# Side-Chain Swaps in a Minibinder Against a Bacterial SH3 Domain-Containing Protein

The surface that the binder covers on its target, a bacterial SH3 domain-containing protein, is formed mostly by loops rich in small and polar residues. Adjoining strands add an arginine, a tryptophan and a glutamine. The 70-residue minibinder meets this surface with its first and third helices and an N-terminal loop.

Target sequence: MKRALLTTTLAAAAAIALAPAASAGTVHEICAQDLYVRTQPAGVIIGTLYRGDHFELSRYSPSGDWAEGYAMGHVNQRGWIQAGWFC

Starting binder: PPPNPPPSNRSPDWQQLNDLMDQYHRLVGRDPEEARRILEEALRLARKMGDPGRRRDLLDAIERAMRAAQ

This is the structural model for those sequences.
Amino acid sequence: MKRALLTTTLAAAAAIALAPAASAGTVHEICAQDLYVRTQPAGVIIGTLYRGDHFELSRYSPSGDWAEGYAMGHVNQRGWIQAGWFC
Amino acid sequence: PPPNPPPSNRSPDWQQLNDLMDQYHRLVGRDPEEARRILEEALRLARKMGDPGRRRDLLDAIERAMRAAQ
């Protein structure tokens, strides 16, 4: 009589994106009217943040002109933005 | 009112370079000859940048694009 009742599908489906943050950086509020999120400095635009959205800063590019981090709001993914638009 | 970006981030050459890279990304799949010309113009402008860090960032982006065009 096999009772392997538990399926991992239920647990796996729910958790990963809603799990606690894997790492923390400083979360900043965006004060630009709009701000492109890109795949890399001067790279392809993958979305737009707007005033009031947030950005968890991970690092700056060598010039300090670009910031990499996790966008939160109208875009919810990792990417690069032009620096200088934090409140 | 929103904060202003640092003046070095908003120089006319910086803005022009970013516009060229955006044009490049739009064209690279559709008009490779024009995309190459745009990337060459971006390279010329990046090499003239006085700020070493800005120049490095832009040259890195252009170099990545050139490798992808192989």

Each mutant is compared with the baseline, the best design up to that point. All structures and changes in binding described here are computed, and none has been measured.

## 1. D57S

D57S moves predicted binding downward. Binder Asp57, in helix 3, hydrogen-bonds to the target's Ser61 and Ser63, including the Ser63 backbone. The mutant cannot be placed reliably, but a short, neutral serine probably cannot replace a carboxylate that accepts several bonds at once.

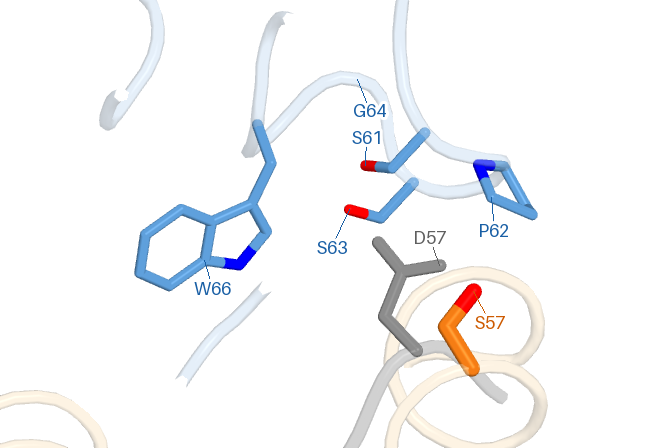
D57S laid onto the baseline pose, with the old side chain gray, the new one orange, and target Ser61, Pro62, Ser63, Gly64 and Trp66 blue. Dashes in these pictures mark polar contacts in a single prediction; a bond that most other predictions lack is treated as absent in the text.

## 2. N9H

Once N9H is made, the modelled interaction is weakened. Asn9, in the binder's loop, only grazes target Asp65, and the mutant's position on the target is uncertain. So slight a contact does not explain the loss.

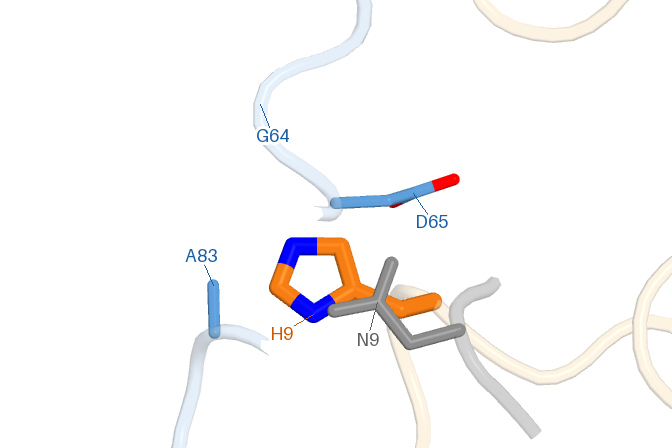
N9H beside target Gly64, Asp65 and Ala83.

## 3. R64V

Predicted binding is stronger for R64V than for the baseline. Arg64, in binder helix 3, hydrogen-bonds to target Gln40 and lies against it; valine keeps only the packing. Elsewhere, binder Arg10 gains a bond to the backbone of target Asp65, while binder Asp57 comes near that residue's like charge. A compact side chain may cover Gln40 without the cost of immobilizing an arginine. The swap is carried forward.

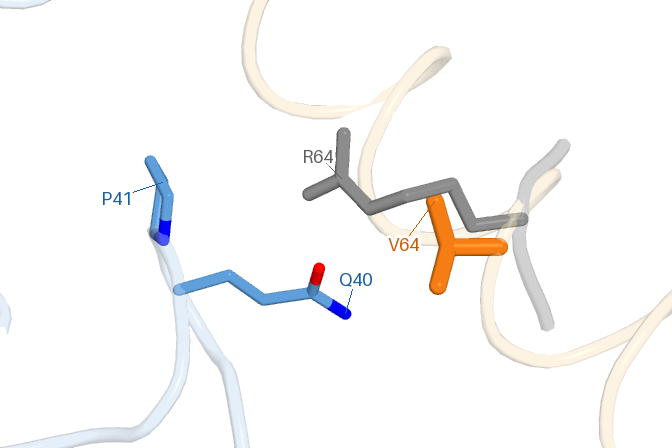
R64V beside target Gln40 and Pro41.

## 4. R56Q

R56Q is expected to lower affinity sharply. Arg56, in binder helix 3, rests on target Pro62 in the starting design but has no persistent partner in the baseline, and the mutant yields no trustworthy pose. The contacts leave this loss unexplained.

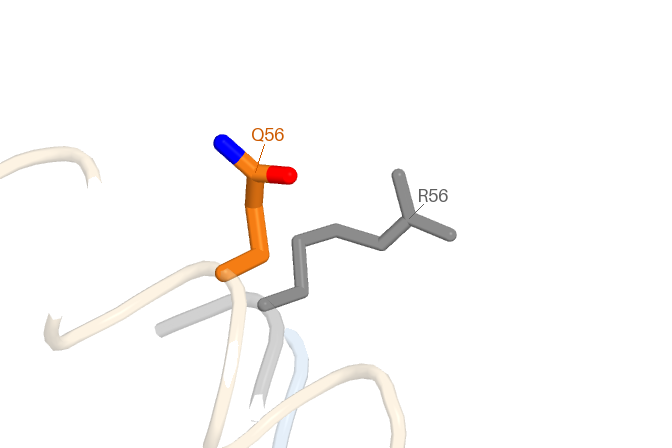
R56Q, with no target residue near enough to draw.

## 5. A61V

The predicted outcome of A61V is a large loss of affinity. Ala61, in binder helix 3, lightly brushes target Gln40, Pro41 and Ala42. The mutant has no dependable placement, though a branched side chain plausibly needs more room than this loop allows.

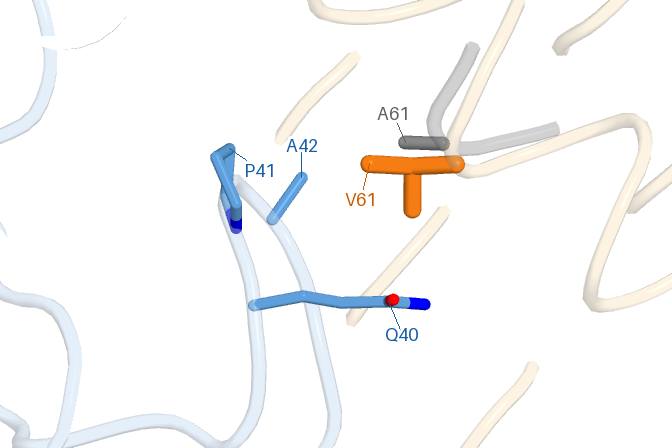
A61V facing target Gln40, Pro41 and Ala42.

## 6. R10W

The prediction classes R10W as affinity-reducing. Arg10, in the binder's loop, hydrogen-bonds to the backbones of target Asp65 and Ala83, whereas tryptophan lies against Asp65 and Gln82. Binder Trp14 and Asn18 also lose their packing against target Trp66, and Trp14 loses target Gln82. The bulky ring appears to sacrifice polar bonds while unsettling helix 1.

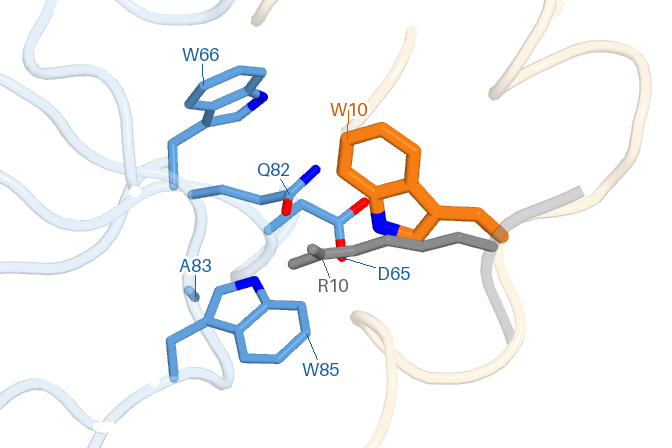
R10W among target Asp65, Trp66, Gln82, Ala83 and Trp85.

## 7. L58M

L58M sends predicted binding steeply upward. Leu58, in binder helix 3, makes no lasting contact, while methionine reaches target Ala42; binder Arg10 loses its bond to the target's Asp65 backbone. An unbranched, flexible chain may fit this space more easily than leucine. L58M joins R64V in the baseline.

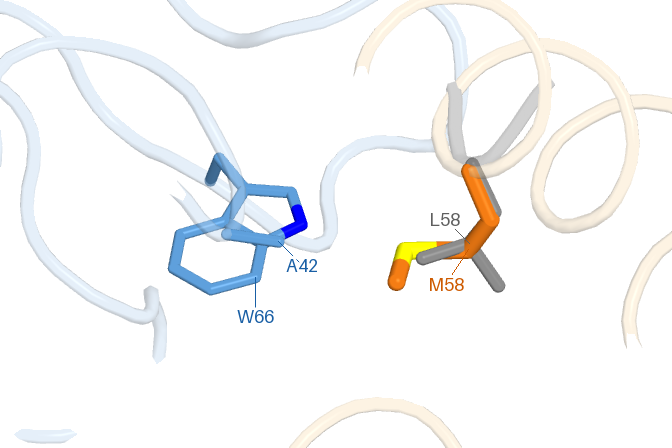
L58M near target Ala42 and Trp66.

## 8. R54V

With R54V in place, the computed interaction is undermined. Arg54, in binder helix 3, lies against target Asp65 and forms a salt bridge with it, while valine touches target Ser63 instead. Contacts along the binder's loop also rearrange, but the missing charge pair is the likeliest cause.

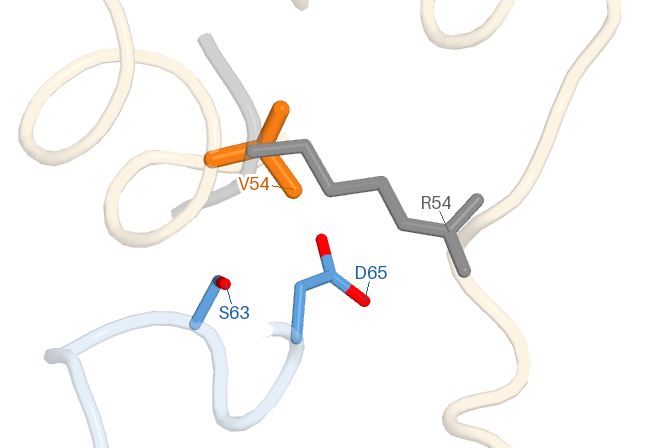
R54V beside target Ser63 and Asp65.

## 9. W14S

Modelled binding for W14S falls far below the baseline. Trp14, in binder helix 1, hydrogen-bonds to target Asp65 and spreads across Asp65, Trp66 and Gln82. Serine scarcely reaches Asp65, suggesting that a small hydroxyl cannot replace the indole's broad face and well-placed donor.

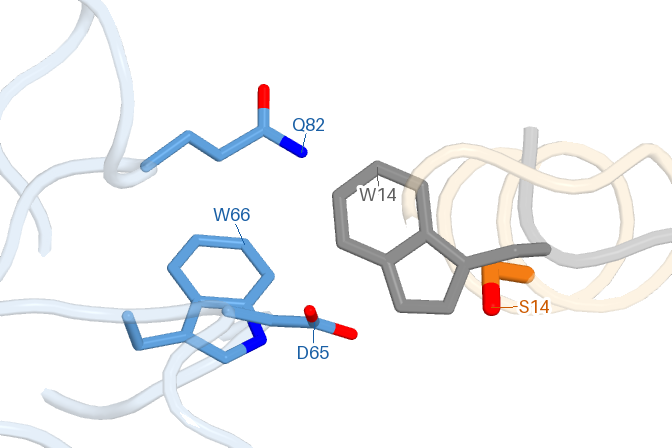
W14S facing target Asp65, Trp66 and Gln82.

## 10. N4Q

N4Q is expected to leave affinity about intact. Asn4, in the binder's loop, leans on target Tyr60, while the longer glutamine only skims target Gly84. The Tyr60 contact seems to contribute little, and the baseline keeps asparagine.

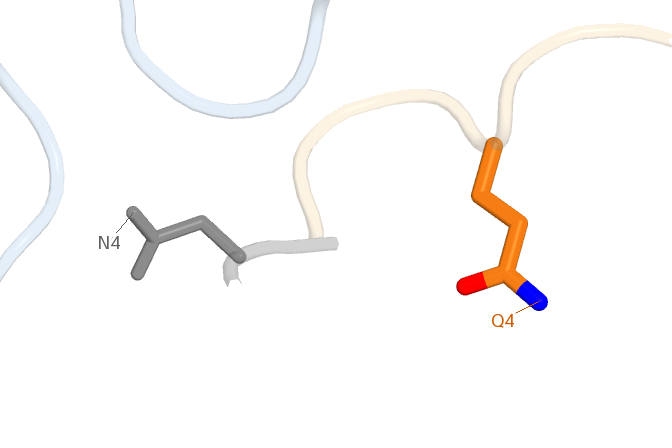
N4Q, with the old binder laid onto the new pose and no target residue near enough to draw.

## 11. H25F

For H25F, the prediction is a large loss of affinity. His25, in binder helix 1, covers target Gly43 and Val44 and hydrogen-bonds to the backbone of target Ala42. Phenylalanine preserves the packing but has no ring nitrogen, which points to the hydrogen bond as the important feature.

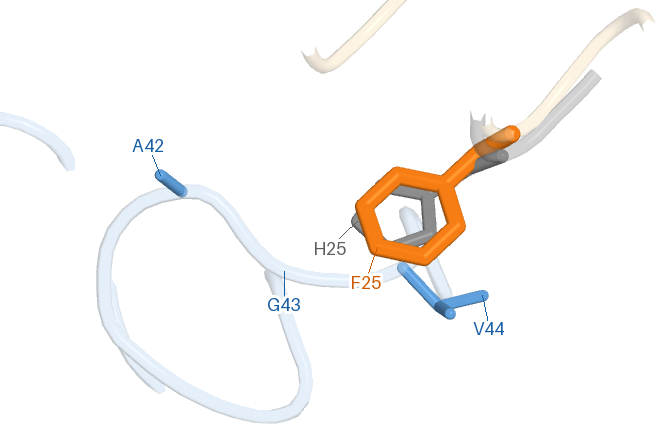
H25F against target Ala42, Gly43 and Val44.

## 12. D57M

D57M is computed to be strongly affinity-reducing. Binder Asp57's bonds to target Ser61 and Ser63 disappear, and the binder adopts a different pose. Methionine there contacts target Asp65, Trp66 and Gln82, with its backbone bonded to Trp66. Together with D57S, this suggests that the carboxylate anchors helix 3, despite the nearby negative charge of Asp65.

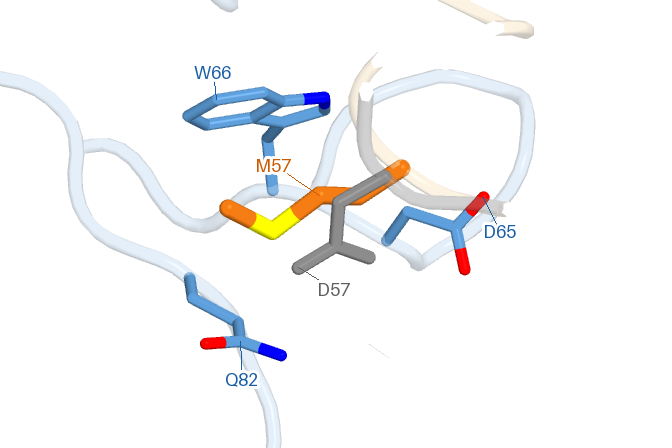
D57M near target Asp65, Trp66 and Gln82, with the old binder laid onto the new pose.

## 13. M58A

The predicted direction of binding for M58A is upward. Binder residue 58 gives up its contact with target Ala42, and the pose shifts. Binder Asp57 now touches target Pro62, and the backbone of binder Ala61 bonds to target Gln40, although binder Arg10, Trp14 and Arg54 each lose a contact. Since methionine and alanine both improve on leucine, relief of crowding may matter more than reaching Ala42. Ala58 enters the baseline alongside Val64.

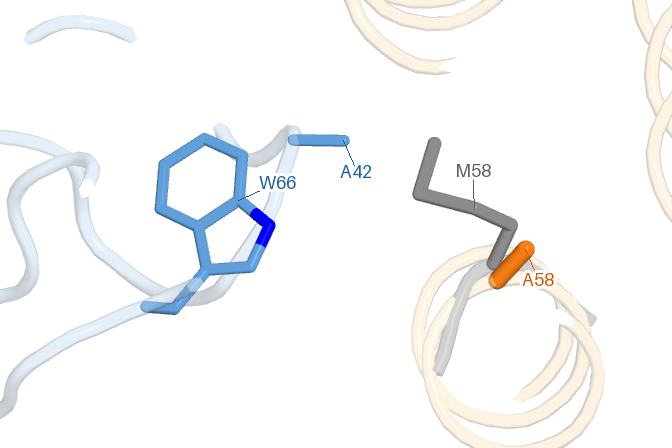
M58A near target Ala42 and Trp66.

## 14. A61V

When A61V is made on this newer baseline, the modelled interaction is severely weakened. Valine presses against target Gln40 and Pro41, and alanine's backbone bond to Gln40 is gone. Binder Val64 also loses Gln40, and binder His25 loses its bond to target Ala42. The added bulk probably holds the binder away from this loop.

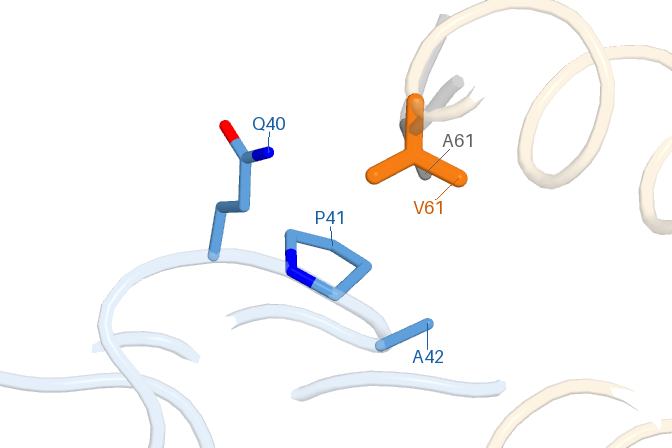
A61V beside target Gln40, Pro41 and Ala42.

## 15. M21V

Predicted binding for M21V is far weaker than for the baseline. Met21, in binder helix 1, rests on target Ala42, which the shorter valine hardly reaches. Binder His25 loses its bond to Ala42 and its contact with target Gly43, and binder Asp57 leaves target Pro62. Methionine's length seems to help seat the surrounding interface.

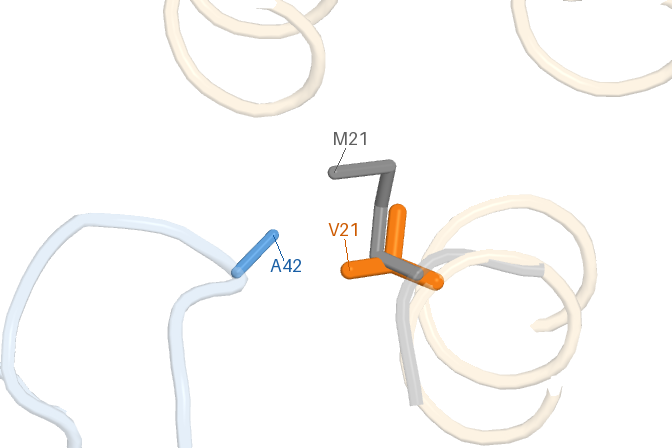
M21V opposite target Ala42.

## 16. N4E

N4E is expected to leave affinity essentially unchanged. Neither asparagine nor glutamate at this binder loop position holds a consistent target contact. As with N4Q, the site appears tolerant, and the swap is not retained.

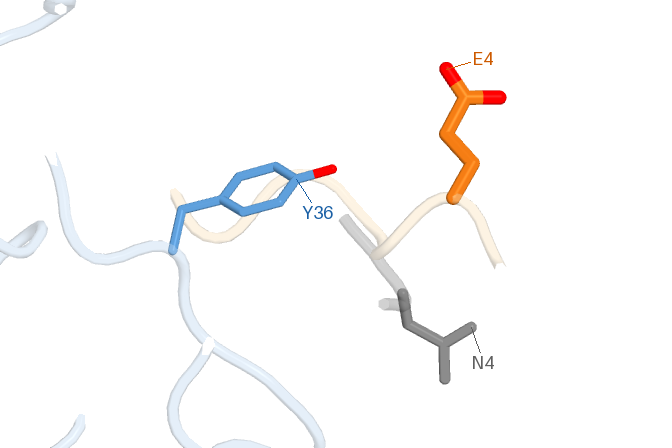
N4E near target Tyr36, with the old binder laid onto the new pose.

## The resulting design and the target's preferences

The best design differs from the start by L58A/R64V and is predicted to bind far more strongly, with a confidently modelled interface.

Final binder: PPPNPPPSNRSPDWQQLNDLMDQYHRLVGRDPEEARRILEEALRLARKMGDPGRRRDALDAIEVAMRAAQ

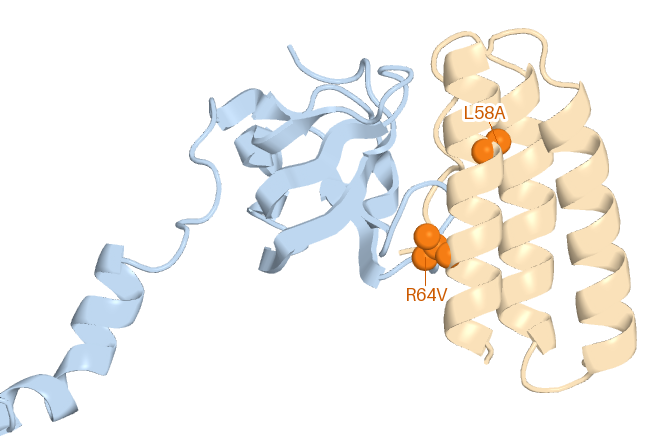
The final complex, with the target pale blue, the binder pale orange and the L58A/R64V side chains as orange spheres.

On binder helix 1, the predictions favor a large, hydrogen-bonding aromatic at position 14 for target Asp65 and Trp66. They also favor a long hydrophobic chain at 21 for target Ala42, and a ring at 25 that can bond to the Ala42 backbone. Binder Asn18 contacts target Trp66 and Gln82, and binder Asp22 pairs with target Arg38, although neither position is tested by a swap.

On helix 3, they favor a positive charge at 54 opposite target Asp65 and a carboxylate at 57 for target Ser61 and Ser63. Arginine is preferred to glutamine at 56, for unclear reasons. Facing the target loop from Gln40 to Ala42, compact side chains fare best: alanine at 58 and 61, and valine at 64.

In the binder's loop, position 4 tolerates both polar swaps, while Asn9 and Arg10 are better retained. Overall, the predictions favor a binder that avoids bulk at 61, keeps the reach of Trp14 and Met21, and does not trade the polar contacts at 25, 54 and 57 for hydrophobic ones.